Design review of a minibinder against ester cyclase

The target was an ester cyclase, with the sequence: MENQKSKEELNKEVVVRWFTHFWGETVDLSIVDEIAAPDMLLKYSLHEPRNGREDIKAFMTDFRAAFPDLNFWGTADLIAEGDYVVGQWEGGGTHTGIAFGDFLAGSLPEATGRKMHFTGTTVLKVVDGKIVEEIGLDDGVTALTQLGLMKTV

The starting binder was: SLKEMIKYLDDKEANWLIKWNFKEIYKEGIERIKGYPGKVRRKARRKFKAQLKKVKKLMAKVGLTEEAFKELKKKLEKRIKEAKKKGLFQ

Computed backbone of the complex, before any changes:
């Protein structure tokens, strides 16, 4: 029996594990091989879209090499229906690591010491326990401003 | 489109390229909402629209530094050159 968790409950669990191990305080990139679909799309406002497991792992490796304390966490309960899960989050990090040029606009020289903290909302599509898409909208302008790549005019 | 963005690379209009890019990202995100099921669609619609309003207000107050603008242009130029080399703009 049992309890059979609904598809939506199982999908939320996949998303929780993804947030914990990919976007969370302590990264474990093996999660990408476990629960990302082979051609997964990852898309946010600050960087080019990423496609596929290797592209996604390389992205997070570089991001965390620049921001070793990178951490994002949920700010509301997940809502799931069918194959989709929507989450609301906040987070950021402090630029204490390598130079970082993976933003759509601008780049940071090594270890600027600047901190970013911003918010967003993301919809993930989960099929057969694998994340196929992660599409978020966030206030990346806040992050770019905090990092000194945009200025009050 | 990328080709349309390249038309404006030689133009030193302050922050037009980045404002356009953010608008396209949000417009695409709002369009995707139409494919989401009921509860997810309603939550995403509410949050994406609120996010867009917040970003529009912020973009009215800020602009790219000159260095960040030059780098955005370089990144876009490189993409067009690579796409032409591969015949993607045929």
């Amino acid at each position: 029996m049992e309890n059979q968790k609904s598809k939506e409950e199982l999908n939320k669990e996949v998303v929780v594990r993804w947030f914990t191990h990919f976007w969370g305080e302590t990264v474990d990139l093996s999660i990408v091989d476990e629960i990302a679909a082979p051609d997964m799309l990852l898309k946010y406002s600050l960087h080019e879209p990423r496609n596929g497991r290797e592209d996604i792992k390389a992205f997070m490796t570089d991001f965390r090499a620049a921001f070793p304390d990178l951490n994002f966490w949920g700010t509301a309960d997940l809502i799931a229906e069918g194959d989709y899960v929507v989450g609301q989050w906040e987070g950021g990090g402090t630029h204490t690591g390598i130079a970082f040029g993976d933003f759509l606009a601008g780049s940071l020289p090594e270890a600027t010491g600047r901190k970013m903290h911003f918010t967003g909302t993301t919809v993930l599509k989960v099929v057969d326990g694998k994340i196929v898409e992660e599409i978020g909208l966030d206030d990346g302008v806040t992050a770019l401003t905090q990092l000194g790549l945009m200025k009050t005019v | 489109s990328l080709k349309e963005m390249i038309k404006y690379l030689d133009d030193k209009e302050a922050n037009w390229l980045i404002k356009w890019n953010f608008k396209e990202i949000y417009k695409e995100g709002i369009e995707r909402i139409k494919g989401y099921p009921g509860k997810v669609r309603r939550k995403a619609r509410r949050k994406f629209k609120a996010q867009l309003k917040k970003v529009k207000k912020l973009m009215a107050k800020v602009g790219l530094t000159e260095e960040a603008f030059k780098e955005l242009k370089k990144k876009l130029e490189k993409r067009i050159k690579e796409a032409k080399k591969k015949g993607l703009f045929q």

All structures here were predicted and all outcomes reflect a computed interface score, with nothing verified by experiment.

The first round gave the binder alanine in place of Gly38 and threonine in place of Gln51. The score was essentially unchanged, and the starting design remained the incumbent. Position 38 still hydrogen-bonded to target Glu81 through its backbone, which requires no particular side chain, and threonine lay against target Asp138 and Asp139 as glutamine had.

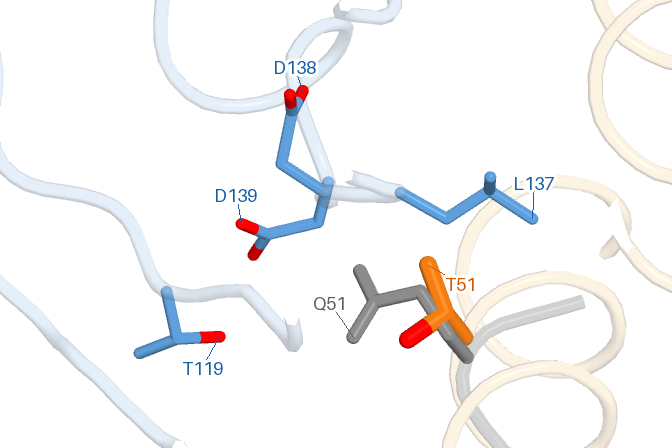
Threonine (orange) in place of binder Gln51 (gray), with target Thr119, Leu137, Asp138 and Asp139 in blue. The close-ups each come from a single predicted structure, whose polar contacts are dashed; the description keeps to bonds found in a majority of the models.

Serine in place of Met59 came next and was a predicted loss. Methionine had reached from the binder's third helix to target Val141, whereas the small, polar serine found no lasting partner. Binder Ile18 and Phe22 also parted from target Ala105 and Ser45, respectively.

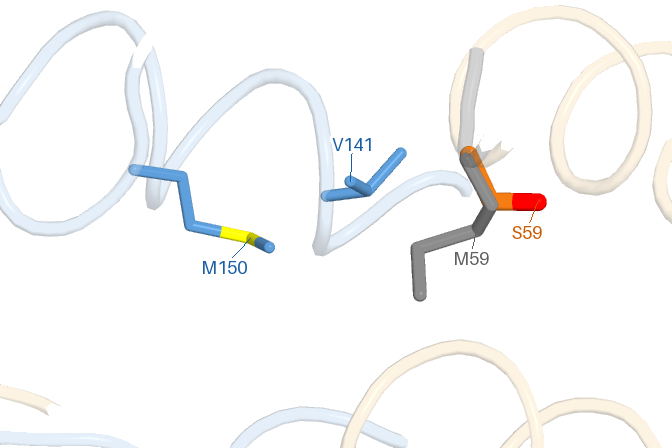
Serine in place of binder Met59, with target Val141 and Met150.

Round three, with tyrosine in place of Phe22 and leucine in place of Lys47, came out level with the incumbent and was not kept. Tyrosine preserved the ring's contacts with target Ser45, Val141 and Leu144, adding Gly140 and a hydrogen bond to the Ser45 backbone. Leucine stayed against target Gln88 and Thr121 but gave up lysine's hydrogen bond to Gln88.

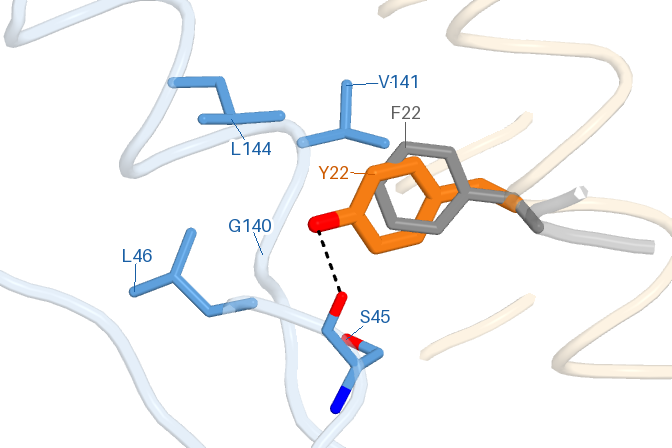
Tyrosine in place of binder Phe22, with target Ser45, Gly140, Val141 and Leu144.

With leucine in place of Arg32, the modelled interface deteriorated. This second-helix arginine had formed a salt bridge with target Glu133 and rested on Ile135, while leucine only grazed the target's Lys43. Losing those interactions apparently outweighed any relief from removing a positive charge near that lysine.

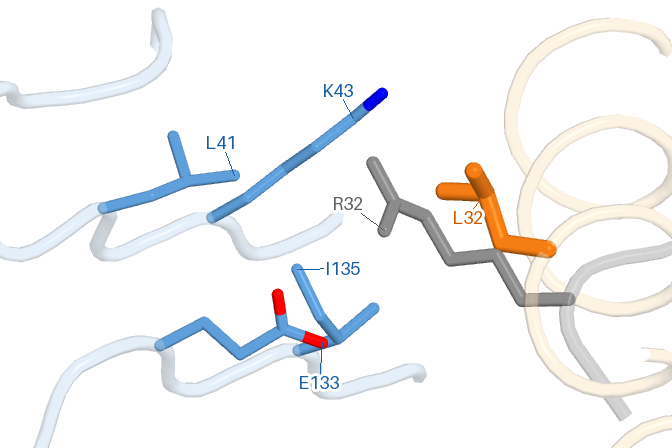
Leucine in place of binder Arg32, with target Lys43, Glu133 and Ile135.

Round five combined alanine in place of Arg32 with asparagine in place of Arg79 and was inferior by the score. The salt bridges from position 32 to target Glu133 and from position 79 to target Glu48 both disappeared, so either mutation could have contributed.

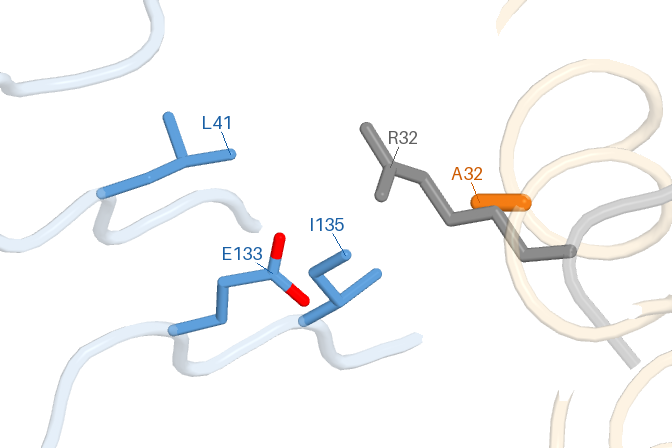
Alanine in place of binder Arg32, with target Leu41, Glu133 and Ile135.

Proline in place of Phe22, together with valine in place of Phe48, brought a large predicted loss. The binder could no longer be placed reliably. Phe22 had covered target Val141 and Leu144, and Phe48 had covered target Thr121 and Leu137. Removing both rings probably stripped away hydrophobic packing, and proline may also have distorted the second helix.

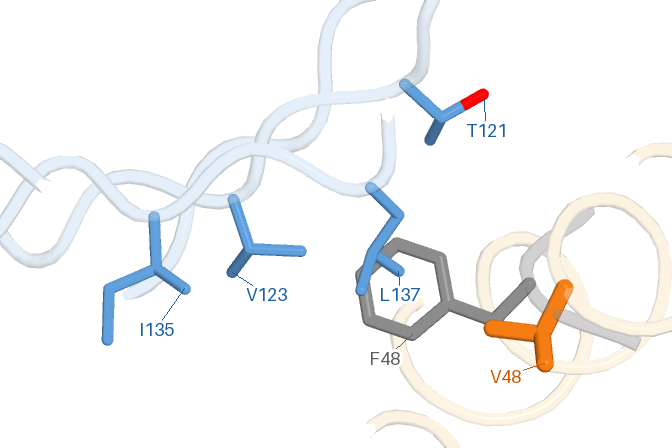
Valine in place of binder Phe48, with target Thr121, Val123, Ile135 and Leu137.

Round seven introduced glutamate in place of the binder's Lys43 and aspartate in place of Glu66, with no appreciable effect, so the incumbent stood. Despite the charge reversal, Glu43 still lay along target Ile79 and Val86, and it hydrogen-bonded to Gln88. Neither residue at position 66 engaged the target consistently.

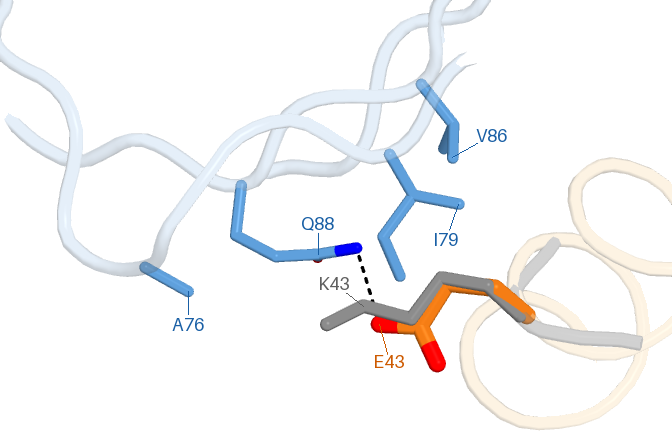
Glutamate in place of binder Lys43, with target Ile79, Val86 and Gln88.

A variant with methionine in place of Ile25 and threonine in place of Val40 was far inferior by the score, and its position on the target was uncertain. Ile25 had touched target Ser45, while Val40 had nestled among target Ala80, Glu81, Tyr84, Val86 and Val123. A hydroxyl may be unwelcome in that mostly nonpolar patch, although threonine was never tested alone.

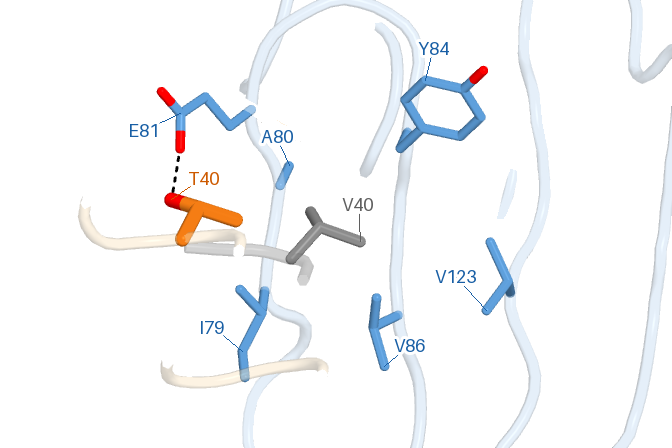
Threonine in place of binder Val40, with target Ala80, Tyr84, Val86 and Val123.

In round nine, tyrosine in place of Glu28 produced a predicted loss. The ring settled against the target's Lys43 and Ile135, but glutamate's salt bridge to that lysine was gone, and binder Val40 left target Val123. The new packing seems to have been a poor substitute for the charge pair.

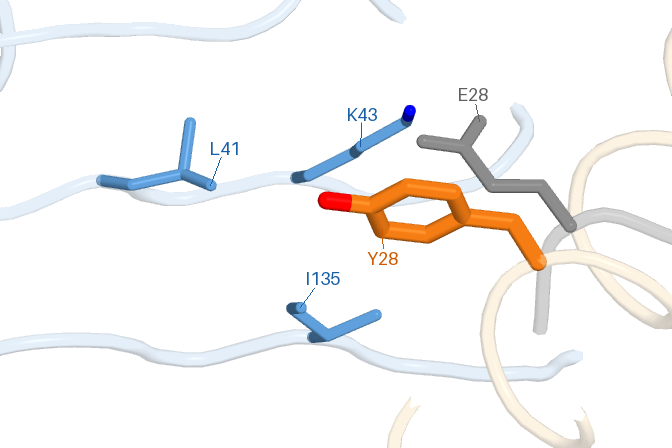
Tyrosine in place of binder Glu28, with target Leu41, Lys43 and Ile135.

Lysine in place of Ala44 and leucine in place of Met59 made the modelled interface deteriorate sharply, leaving no dependable binding geometry. Ala44 had just brushed target Val123, where a long, charged side chain might not fit. The change at position 59, next to target Val141, could also have mattered.

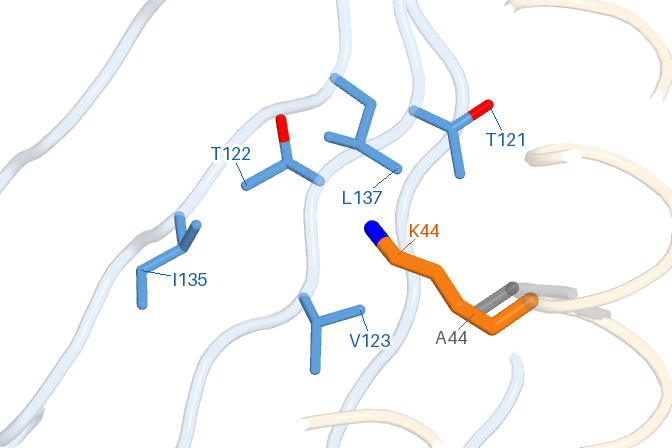
Lysine in place of binder Ala44, with target Thr121, Val123, Ile135 and Leu137.

Round eleven paired glutamine in place of Tyr36 with glutamate in place of Leu64, and the predicted loss was large. No trustworthy arrangement of the complex emerged. Both were loop residues, with Tyr36 resting on target Tyr84 and Val123, and Leu64 skimming target Ala105, Leu149 and Met150. More polar replacements plausibly suited these greasy surfaces poorly.

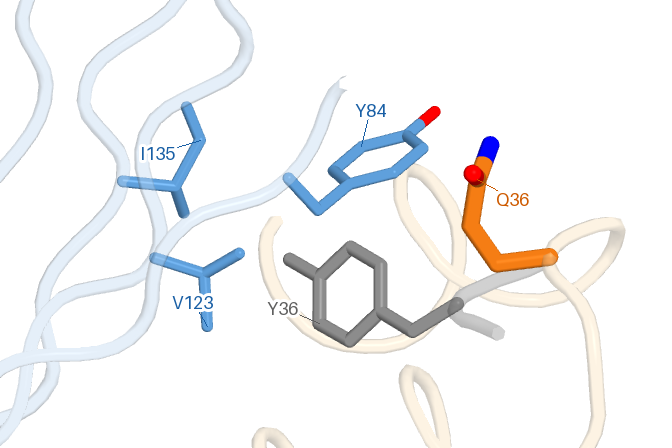
Glutamine in place of binder Tyr36, overlaid on the earlier design's pose, with target Tyr84, Val123 and Ile135.

Methionine in place of Ile25 returned alongside valine in place of Arg32, and the pair was inferior by the score. Methionine maintained the contact with target Ser45, but valine could not pair with target Glu133 and scarcely reached Ile135. The earlier losses on replacing Arg32 make that mutation the likelier cause.

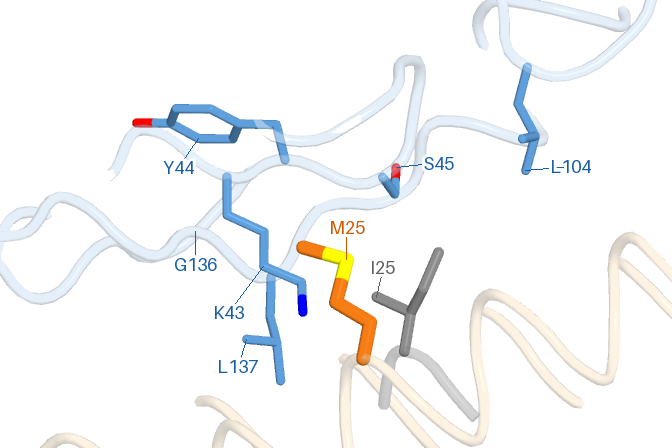
Methionine in place of binder Ile25, with target Tyr44, Ser45 and Leu137.

In round thirteen, arginine in place of Lys61 was superior by the score and became part of the incumbent. The local contact did not explain this, since both residues made the same backbone-to-backbone hydrogen bond with target Val153. The benefit may have been indirect, as binder Tyr26 now met target Ser45 and binder Leu58 met target Val141.

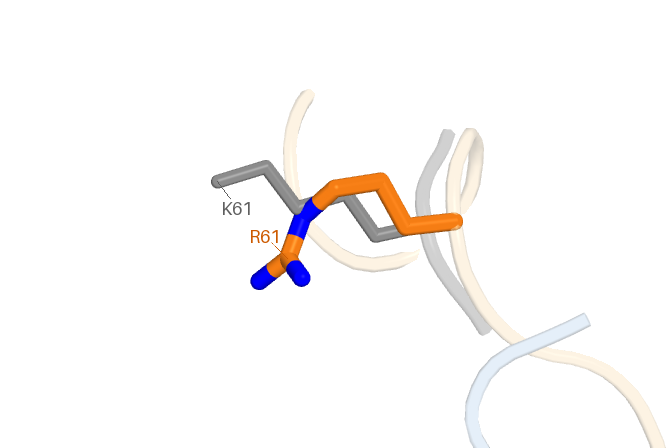
Arginine in place of binder Lys61, with no target residue near enough to draw.

Leucine in place of Lys47, tried alone on the new incumbent, made little difference and was not carried forward. Contact with target Gln88 and Thr121 survived while the hydrogen bond to Gln88 vanished, suggesting that lysine's hydrocarbon stem mattered more here than its charged tip.

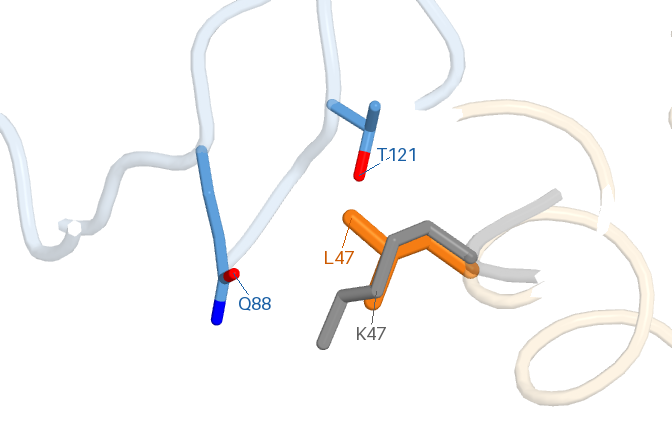
Leucine in place of binder Lys47, with target Gln88 and Thr121.

Round fifteen put glutamate in place of both the binder's Lys43 and Val62, giving a large predicted gain and a new incumbent. Glu43 touched target Ile79 and Val86 and hydrogen-bonded to Gln88, as lysine had by this stage. Glu62 abandoned valine's contacts with target Met150 and Lys151. The binder also shifted, bringing in its first helix: Leu2 met target Leu104 and Ala105, and Lys3 hydrogen-bonded to the backbone of target Gly101. This repositioning may explain the gain. The neutral seventh round, which included Glu43, points toward position 62, but its background differed and Glu62 was never isolated.

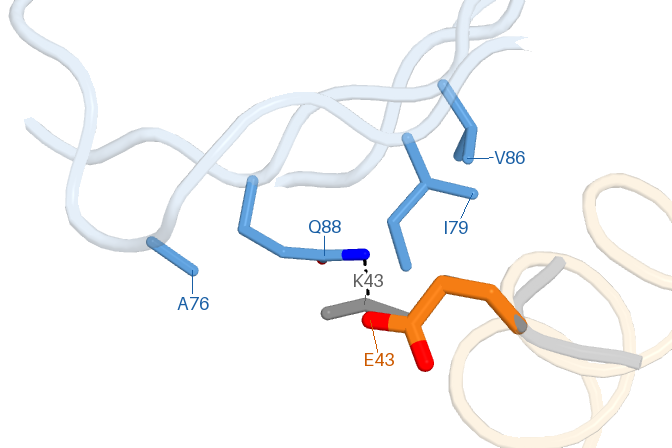
Glutamate in place of binder Lys43, with target Ala76, Ile79, Val86 and Gln88.

With histidine in place of Phe22 and valine in place of Ala44, the modelled interface deteriorated. Phenylalanine had spanned target Ser45, Gly140, Val141 and Leu144, whereas the smaller, more polar histidine retained only Val141. Valine made fuller contact with target Val86 and Thr121, but binder Val40 withdrew from target Ile79 and Ala80, so the cost could have arisen at either site.

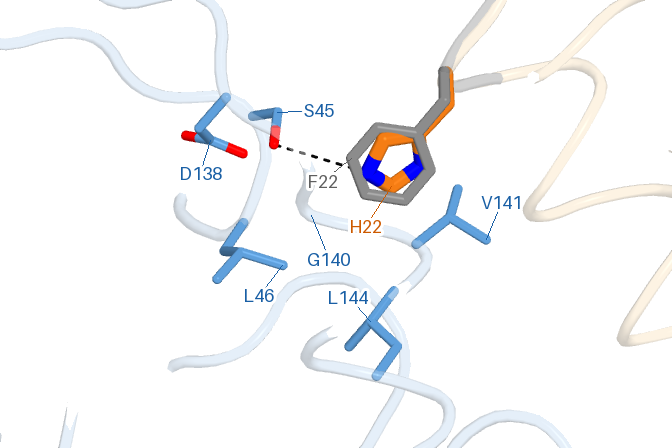
Histidine in place of binder Phe22, with target Ser45, Gly140, Val141 and Leu144.

Serine in place of Lys3 and threonine in place of Phe48 left the score about even, and neither was adopted. Serine lost the hydrogen bonds to target Gly101 and Ser107 but kept the backbone bond to Leu104. Threonine held on to target Leu137 while losing Thr121. The surviving contacts apparently sufficed.

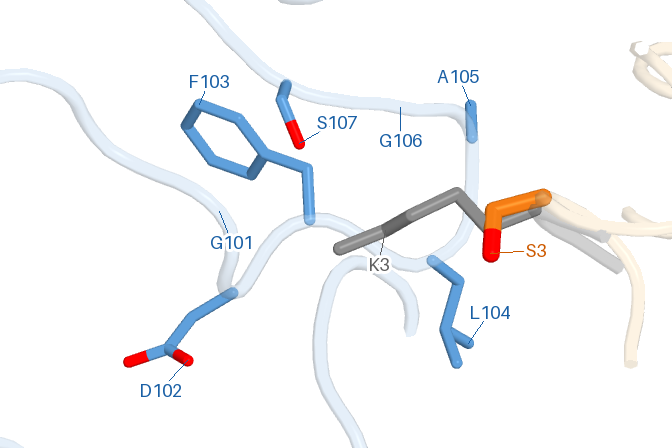
Serine in place of binder Lys3, with target Gly101, Leu104 and Ser107.

Round eighteen, with tryptophan in place of Val40 and asparagine in place of Lys54, was far inferior by the score. Tryptophan, perhaps too bulky for valine's niche, touched target Ile79 and Val86 but no longer Ala80, Glu81 or Tyr84. Asparagine forfeited the salt bridge to target Asp139 and the hydrogen bond to Thr142. The two effects could not be separated.

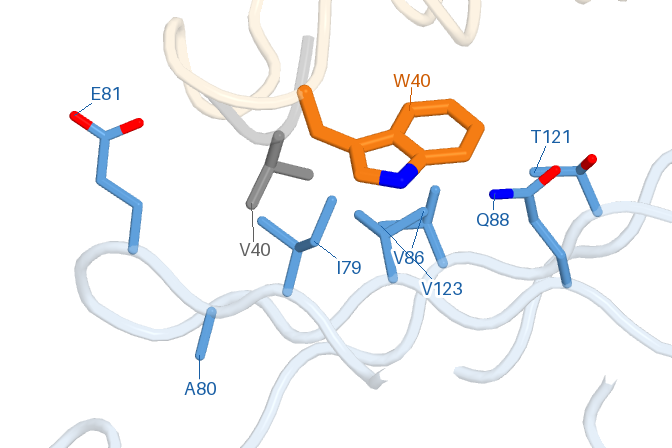
Tryptophan in place of binder Val40, with target Ile79, Ala80, Glu81 and Val86.

The best design overall came from round fifteen and was far superior to the start by the score, with a confidently predicted interface. It carried arginine in place of Lys61 and glutamate in place of both Lys43 and Val62.

Its sequence was: SLKEMIKYLDDKEANWLIKWNFKEIYKEGIERIKGYPGKVRREARRKFKAQLKKVKKLMAREGLTEEAFKELKKKLEKRIKEAKKKGLFQ

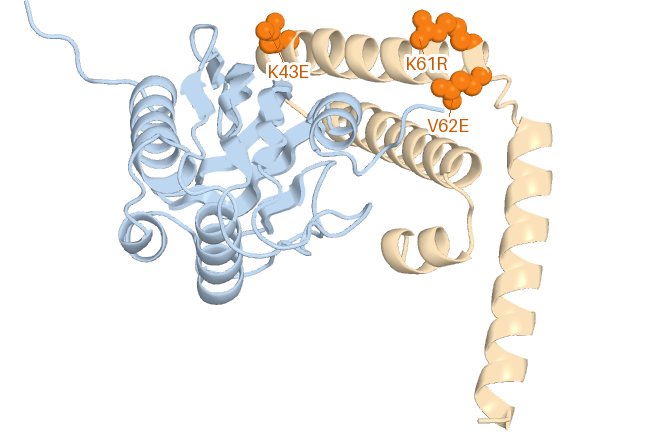
The final complex, with the target pale blue, the binder pale orange and side chains that differ from the start as orange spheres.

For this target, the predictions favored nonpolar packing supported by charge pairs. Binder position 22 suited phenylalanine or tyrosine over target Val141 and Leu144. Binder Tyr36 and the compact Val40 covered the patch around target Tyr84, while binder Tyr26 and Phe48 lay on target Leu137. Binder Lys54 paired with target Asp139. Arg32, Glu28 and Met59 each outperformed a single replacement in the starting pose, although the final model retained only Arg32 at the interface, without its salt bridge. After the shift, binder Leu2 and the backbone of Lys3 engaged the target loop around Leu104. Arg61 and the combination of Glu43 and Glu62 were favored, even though positions 61 and 62 ended without persistent target contacts.

Binder positions 3, 38, 47, 48 and 51 each tolerated a substitution. The predictions argued against small or aliphatic residues at 32 and, on the weaker evidence of paired mutations, against proline or histidine at 22, polar or bulky residues at 40, larger residues at 44, and giving up Tyr36 or Lys54.